A histidine on a loop, close to a glutamate and a lysine on neighbouring strands, marks the binding site on this HotDog ACOT-type domain-containing protein from the PVC group. The binder is an antibody Fv, numbered sequentially along each chain.

Target sequence: MKTYGHHIIVRQEHLNQYGYLFGGHVLSVIDGLAYIASVRTFPGRNFVTRAIEHAEFMAPARLGDLIEFQFGVERVGITSVVVRVKMFVRCGSCKGTGNLSFDGKIVMVCVDAEGCPVPVERRPAK

Starting Fv sequence: VH: QVQLQQSGAELAKPGASVNLSCKASGYISTDVKMHWVKQRPGQGLEWIGYIIPSNGYTSYNQQFKDKATLTADKSSSTAYMQLSRLTYEDSSVYYCARPDTENNPFNDYLDVWGTGTTVTVSS VL: DVLMTQIPLSLPVSLGDQASISCRSSQNLLSLDGDNYLEWYLQKPGQSPKLLIYKGSNRFSGVPDRFSGSGSGTDFTLKISRVEAEDLGVYYCFQTYSKPKTFGSGTKLEIK

Computed backbone of the complex, before any changes:
């Protein structure tokens, strides 16, 4: 399984009223990462999000924290792929270890120009 | 590959507390769930909960929430379970278990188990 | 809580026999991600449990191919095509779809 990384810094505009990174923003980022993993694994295909499954938020993130995402295609179906995403808080004062703060699976469906599901892997014409 | 060494057998009286430890060695990630499982003599397995050592996050089976307290010391790669207000029903073997993430950082399966710690509660 | 029912509780066999163990879940374990959140473990006498099958049907590394898992949703089966002496012990199914995670009651595979 190919694993990808992505980093962001927690910014003021993405905080909730308690000063933590807003979970809705996390979901927005992981949706984009799931698309990236899908198109990098199957170049030339297009994908839309069908579902987010088994999502857990396990630790808060605060202004200025470094966030690391690890993600990749975990399962390939006929018209879909499943992307696993983990998020880690890698704060500047942390002593070399991160804090797992999100874990979830995103189901991406391969679609044609009309938005209809199509096979992820095309079979050769006879 | 990660290995788990559990502390030795415990003999305790009703009402007391005991602390069990589970030390990881080999390839270690502290961002991995460490699970605890109970097995009464001659009986099946019960999931107690898990801890993520890197951040201290815990998830408990509700039946054990007032019985078990999970902690971890990431600097020593050791997870702990305290059992409080012991009764004869707490006499069991207690296992720690976790995924080995050396070759798959997304592994969720309990493919590494400790050898178990026997706790005996008697008068 | 998700109830995991195993049948039979005790399965006496002769060496070389085929064995079949049933596990039924009170809830659907098939996720929209396409996976069944069901695992099988073997606990040999005096040992810790060992993982045999994950996702309902995938053999864990090093598990002999005489073990096979099948089923989906609420009904799952573990089959052993030719029982060997090293296969004796208690088999548990384990669901990881819903918290609390729950084990089946166990099936003891033993010699007739």
């Amino acid at each position: 399984m190919k694993t990808y990384g992505h980093h962001i810094i927690v910014r003021q505009e993405h905080l909730n009223q308690y000063g933590y990174l807003f979970g809705g923003h996390v979901l927005s980022v992981i949706d984009g990462l799931a698309y990236i993993a899908s198109v990098r694994t199957f170049p030339g295909r297009n994908f839309v999000t069908r579902a987010i499954e088994h999502a857990e938020f396990m630790a808060p993130a605060r202004l200025g924290d470094l966030i690391e995402f690890q993600f990749g295609v975990e399962r390939v179906g006929i018209t879909s792929v499943v992307v696993r995403v983990k998020m880690f808080v890698r704060c500047g004062s942390c002593k070399g270890t991160g804090n797992l703060s999100f874990d979830g699976k995103i189901v991406m469906v391969c679609v044609d120009a009309e938005g209809c599901p199509v096979p992820v892997e095309r079979r050769p014409a006879k | 590959q990660v290995q788990l060494q559990q502390s030795g057998a415990e003999l305790a009286k009703p009402g007391a507390s005991v602390n069990l430890s589970c030390k990881a060695s080999g390839y270690i990630s502290t961002d991995v769930k460490m699970h605890w499982v109970k097995q009464r003599p001659g009986q099946g397995l019960e999931w107690i909960g898990y801890i993520i050592p890197s951040n201290g996050y815990t998830s408990y089976n509700q039946q054990f929430k007032d019985k078990a307290t999970l902690t971890a010391d990431k600097s020593s790669s050791t997870a702990y379970m305290q059992l409080s207000r012991l009764t004869y029903e707490d006499s069991s073997v207690y296992y720690c278990a976790r995924p080995d993430t050396e070759n798959n950082p997304f592994n969720d399966y309990l493919d590494v188990w400790g050898t178990g710690t026997t706790v005996t509660v008697s008068s | 809580d998700v109830l995991m029912t195993q049948i039979p509780l005790s399965l006496p066999v002769s060496l070389g026999d085929q064995a079949s163990i049933s596990c039924r879940s009170s809830q659907n374990l098939l996720s929209l991600d396409g996976d069944n959140y069901l695992e099988w473990y073997l606990q040999k006498p005096g040992q810790s449990p060992k993982l045999l099958i994950y996702k309902g049907s995938n053999r864990f590394s090093g598990v002999p191919d005489r073990f096979s898992g099948s089923g989906s949703g609420t009904d799952f089966t573990l089959k052993i095509s030719r029982v060997e002496a090293e296969d004796l012990g208690v088999y548990y199914c384990f669901q990881t779809y819903s918290k609390p995670k729950t084990f089946g009651s166990g099936t003891k595979l033993e010699i007739k």

Light-chain Ser31, Tyr37 and Tyr97 surround that histidine, target His54. Heavy-chain CDR3 lies against target Arg84 and Lys86, while the other heavy-chain loops reach target Glu56, Met58 and Leu100. All structures and binding effects here are computed, so experiments might show something different. Each step modifies the parent sequence, meaning the best design so far, and is compared with it.

## Step 1: light-chain D33N

Light-chain Asp33 rests against target Val82 and forms a salt bridge with target Lys105. D33N keeps its shape but removes its charge.

Predicted binding is reduced, and the parent sequence stands. Asn33 still touches Val82 and gains backbone hydrogen bonds to target Glu53 and Arg75, but the salt bridge disappears, as do the hydrogen bonds from light-chain Ser31 and Tyr37 to target His54. The charge probably helps position the loop.

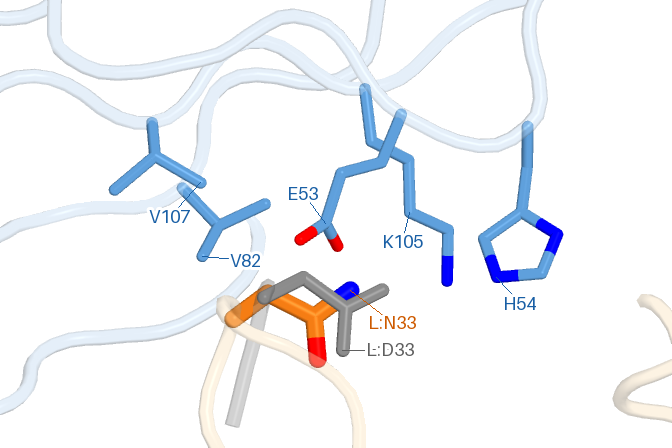
Light-chain D33N near target Glu53, Val82 and Lys105, with the old side chain gray, the new one orange and target residues blue. Each close-up shows one of several predicted models, with close polar atoms joined by dashes; the text follows the consensus of the predictions, so the two can differ.

## Step 2: heavy-chain S54T, Y57L, D108A; light-chain Y37D

Heavy-chain Ser54 hydrogen-bonds to the backbone of target Gly98, heavy-chain Tyr57 covers target Met58, and heavy-chain Asp108 pairs with target Arg84. Light-chain Tyr37 hydrogen-bonds to target His54 and Lys105.

Replacing all four greatly reduces predicted binding, and the set is dropped. The complex cannot be modelled reliably, so no single substitution can be blamed.

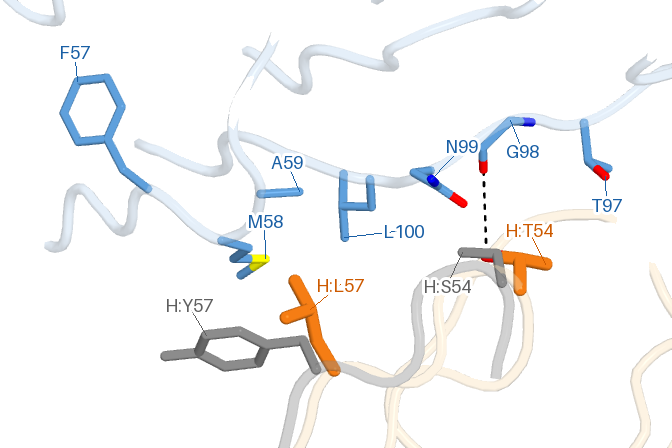
Heavy-chain S54T and Y57L near target Met58, Gly98 and Asn99.

## Step 3: light-chain D33L

D33L puts a hydrophobic side chain in place of the light-chain aspartate that meets target Val82 and Lys105.

Predicted binding is greatly reduced, so Asp33 stays. Leucine touches target Val82 and Val107, but the salt bridge is gone, and light-chain Ser31 loses its hydrogen bonds to target Glu53 and His54. Nonpolar contact apparently cannot replace the charge.

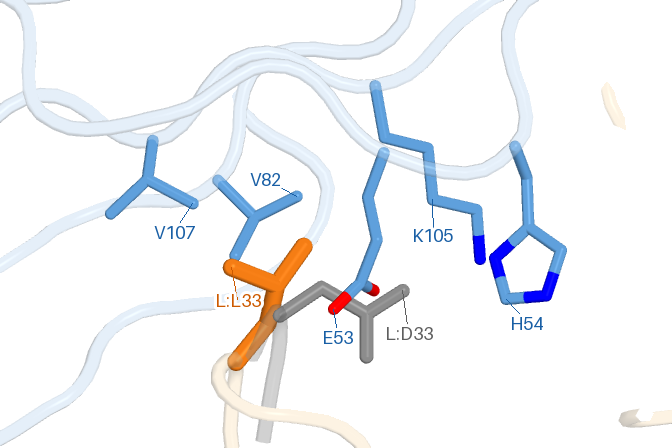
Light-chain D33L beside target Val82, Lys105 and Val107.

## Step 4: heavy-chain D31F, Y57M; light-chain L32Y, D33L

Heavy-chain Asp31 contacts target Phe88, Arg90 and Leu100, and heavy-chain Tyr57 touches target Met58. Light-chain Leu32 leans on target Glu53, next to the bridge between light-chain Asp33 and target Lys105.

The combination is discarded because predicted binding is sharply reduced. No dependable structure emerges. D33L, damaging alone, could account for the loss, leaving the other substitutions unjudged.

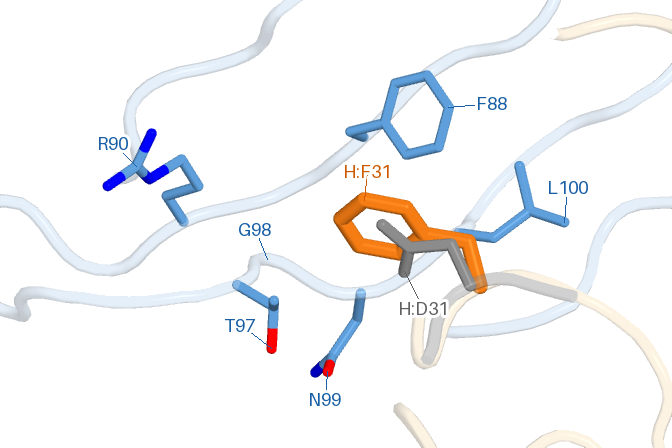
Heavy-chain D31F near target Phe88, Arg90 and Leu100.

## Step 5: heavy-chain Y50F, N104Y; light-chain Y37D, Y97F

Heavy-chain Tyr50 hydrogen-bonds to target Glu56, and heavy-chain Asn104 grazes target Met1. Light-chain Tyr37 and Tyr97 both lie against target His54.

Again predicted binding is greatly reduced, and nothing carries forward. The placement of the Fv is too uncertain to read contacts. Y37D, shared with step 2, is a suspect, although neither step isolates it.

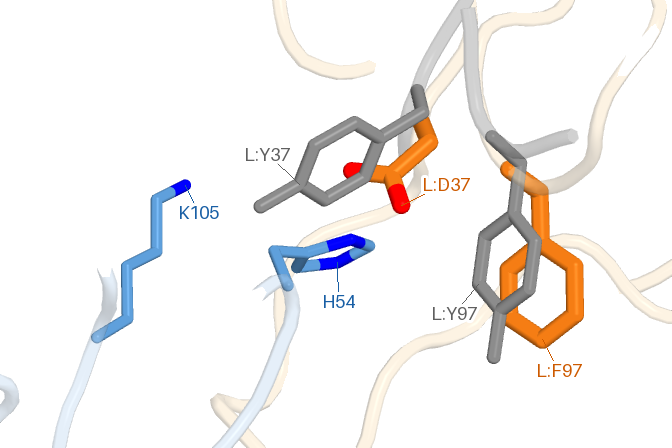
Light-chain Y37D and Y97F with target His54 and Lys105.

## Step 6: heavy-chain F106W

Heavy-chain Phe106, in CDR3, sits among target Met1, Thr3, Gln70, Phe71, Arg84 and Lys86. F106W enlarges its ring system.

Predicted binding is improved, and Trp106 joins the parent sequence. It keeps most of the packing, though not with Phe71, and hydrogen-bonds to Thr3, while a backbone bond to Arg84 drops out. An indole offers both a broad face and an NH donor, which plausibly suits this partly polar surface.

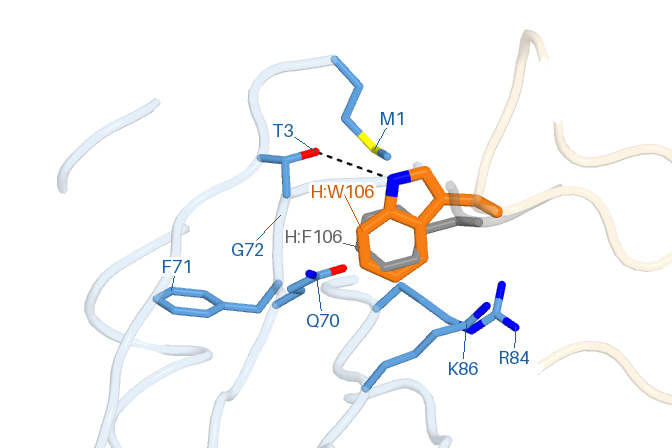
Heavy-chain F106W among target Thr3, Gln70, Arg84 and Lys86.

## Step 7: light-chain D35E

Light-chain Asp35 pairs with target Arg75 but also lies near the negative charge of target Glu74. D35E lengthens it by one carbon.

This leaves predicted binding essentially unchanged, and Asp35 is retained. Glutamate keeps the salt bridge, lies along Arg75 and avoids Glu74, yet these attractive-looking changes bring no clear benefit.

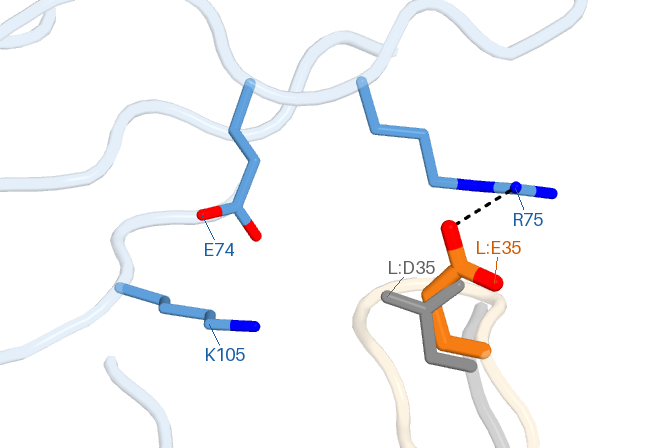
Light-chain D35E near target Glu74, Arg75 and Lys105.

## Step 8: heavy-chain D31N

In the current parent sequence, heavy-chain Asp31 of CDR1 touches target Phe88 and Leu100 and hydrogen-bonds to the Leu100 backbone. D31N turns the acid into an amide.

With predicted binding improved, the substitution is kept. Asn31 preserves those contacts, touches target Asn99 and adds a hydrogen bond to the backbone of target Gly98. The likely advantage is that an amide can donate to a backbone carbonyl, which a carboxylate cannot. The starting salt bridge to target Arg90 is already absent in the parent sequence, so losing the charge may cost little.

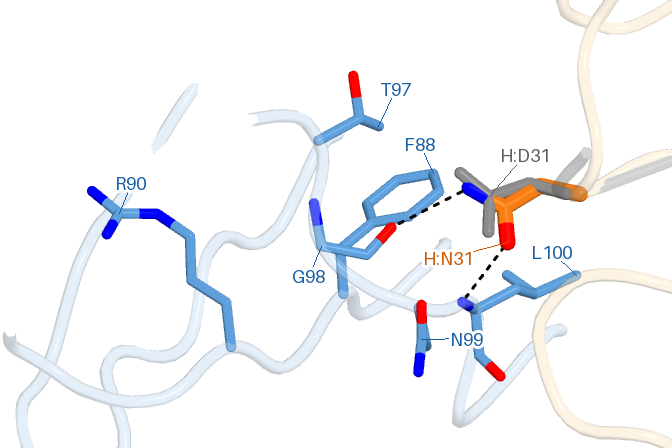
Heavy-chain D31N beside target Phe88, Gly98, Asn99 and Leu100.

## Step 9: light-chain D33N

D33N returns in the updated parent sequence, where light-chain Asp33 still touches target Val82 and pairs with target Lys105.

Once more it reduces predicted binding and is set aside. Backbone bonds to target Glu53 and Arg75 reappear, while the salt bridge and the bond from light-chain Ser31 to target His54 are lost. Unlike in step 8, the amide displaces a charge that has a partner, which may explain the opposite result.

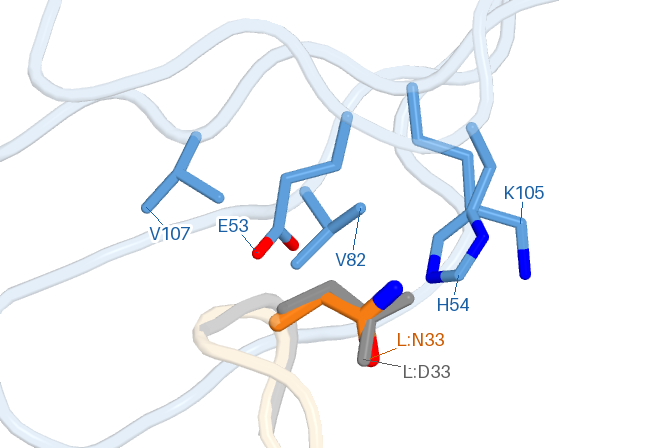
Light-chain D33N with target Glu53, His54, Val82 and Lys105.

## Step 10: heavy-chain T30D

Heavy-chain Thr30, in CDR1, makes no lasting contact with the target. T30D introduces a negative charge.

Predicted binding is about the same, so threonine remains. The aspartate also finds no partner, which probably explains the indifference.

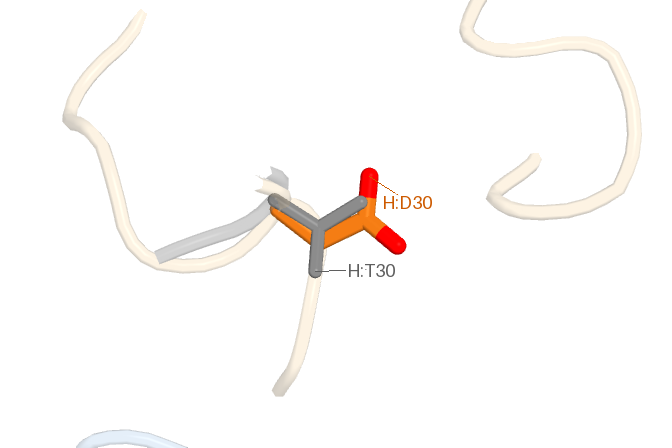
Heavy-chain T30D, with no target residue near enough to draw.

## Step 11: heavy-chain Y50H

Y50H places a smaller ring in heavy-chain CDR2, where Tyr50 hydrogen-bonds to target Glu56.

The parent sequence holds, as predicted binding is practically unchanged. Histidine makes no persistent contact, suggesting that the tyrosine's hydrogen bond contributes little, perhaps because heavy-chain Lys33 also engages Glu56.

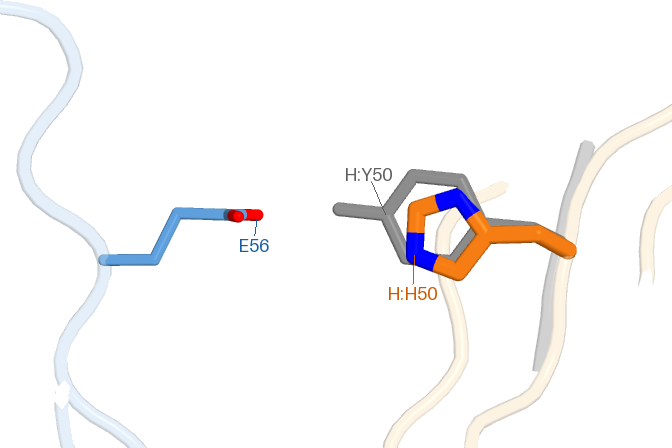
Heavy-chain Y50H near target Glu56.

## Step 12: light-chain Y37S

Light-chain Tyr37 presses against target His54 and hydrogen-bonds to both it and target Lys105. Y37S keeps a hydroxyl but removes the ring.

The result is a large reduction in predicted binding, and tyrosine stays. Serine no longer engages the target, and light-chain Asp33 now lies near the like-charged target Glu53. The ring probably supplies both packing and reach, which aspartate would also lack in steps 2 and 5.

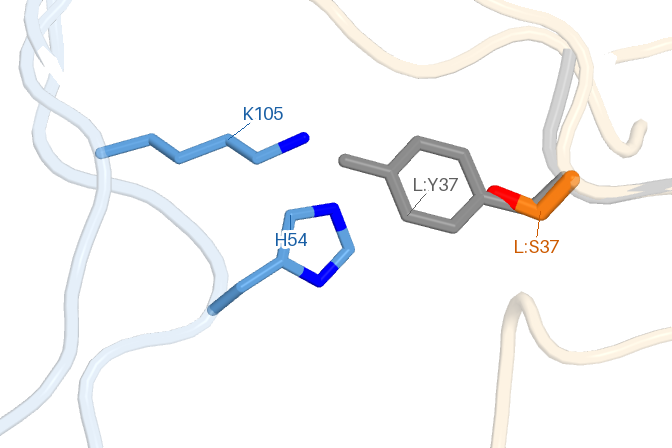
Light-chain Y37S with target His54 and Lys105.

## Step 13: light-chain G34E

Light-chain Gly34 hydrogen-bonds through its backbone to target Arg75. G34E adds an acidic side chain there.

Predicted binding is reduced, and glycine is retained. The glutamate only brushes target Arg75, Gly77 and Ser80, with no salt bridge to replace the lost backbone bond, and heavy-chain Trp106 loses its packing against target Thr3. The loop may need a conformation that glycine adopts more easily.

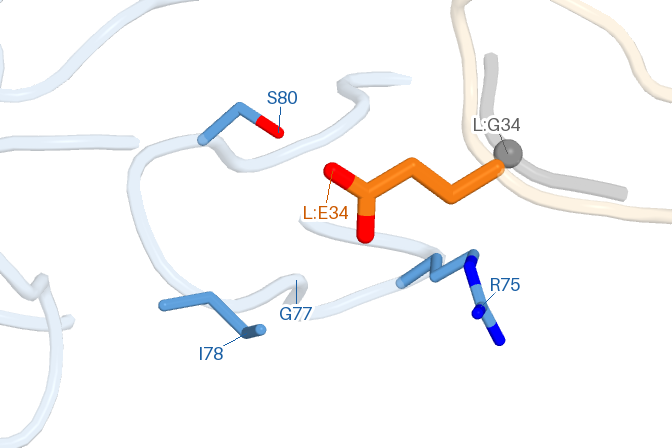
Light-chain G34E near target Arg75, Gly77 and Ser80.

## Step 14: heavy-chain N55G, E102R; light-chain D35G, K55L

Heavy-chain Asn55 hydrogen-bonds to the backbone of target Leu100, and light-chain Asp35 pairs with target Arg75 close to target Glu74. Neither heavy-chain Glu102 nor light-chain Lys55 consistently touches the target.

Together the substitutions improve predicted binding, and all are kept. Light-chain Leu55 now lies against Arg75, while the glycines make only glancing contact and heavy-chain Arg102 has no steady partner. Heavy-chain Asp108 takes over the salt bridge to target Lys105 from light-chain Asp33. Heavy-chain Trp106 reaches Glu74 but loses its hydrogen bond to target Thr3, and light-chain Leu32 gains target Ala51. Added packing and less repulsion near Glu74 may both help, but the credit cannot be divided.

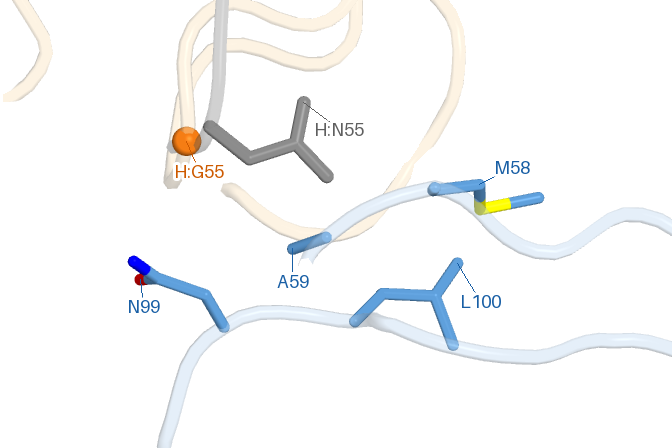
Heavy-chain N55G near target Met58, Asn99 and Leu100.

## What the target favors

The best design carries heavy-chain D31N, N55G, E102R and F106W with light-chain D35G and K55L. Its predicted binding is greatly improved over the start, and its interface is modelled with confidence.

Final Fv sequence: VH: QVQLQQSGAELAKPGASVNLSCKASGYISTNVKMHWVKQRPGQGLEWIGYIIPSGGYTSYNQQFKDKATLTADKSSSTAYMQLSRLTYEDSSVYYCARPDTRNNPWNDYLDVWGTGTTVTVSS VL: DVLMTQIPLSLPVSLGDQASISCRSSQNLLSLDGGNYLEWYLQKPGQSPKLLIYLGSNRFSGVPDRFSGSGSGTDFTLKISRVEAEDLGVYYCFQTYSKPKTFGSGTKLEIK

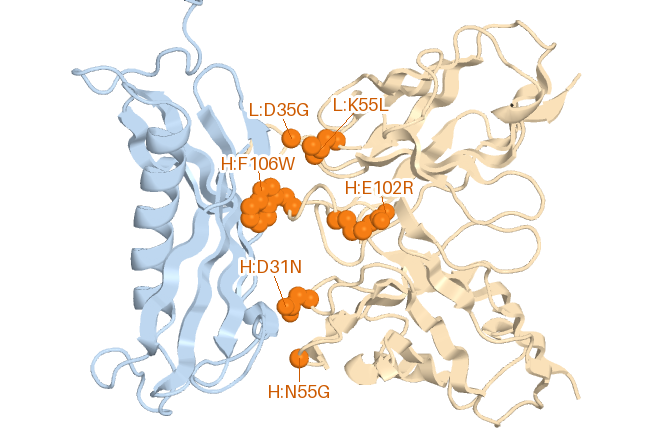
The final complex, with the target pale blue, the binder pale orange and side chains that differ from the start as orange spheres.

The predictions favor tyrosine at light-chain position 37, spanning target His54 and Lys105, and glycine at light-chain position 34. They prefer aspartate at light-chain position 33, where it pairs with target Lys105 or, in the final design, target Arg75. Heavy-chain position 106 does better with tryptophan, spread across target Gln70, Arg84 and Lys86, and heavy-chain position 31 with an amide that bonds to the backbone of target Gly98 and Leu100.

Leucine at light-chain position 55 and glycine at 35 have support only as part of a group. Heavy-chain positions 30 and 50 tolerate the single substitutions tried. The changes to avoid, by these predictions, cluster in light-chain CDR1: neutralizing Asp33, putting glutamate at Gly34, or removing the ring of Tyr37.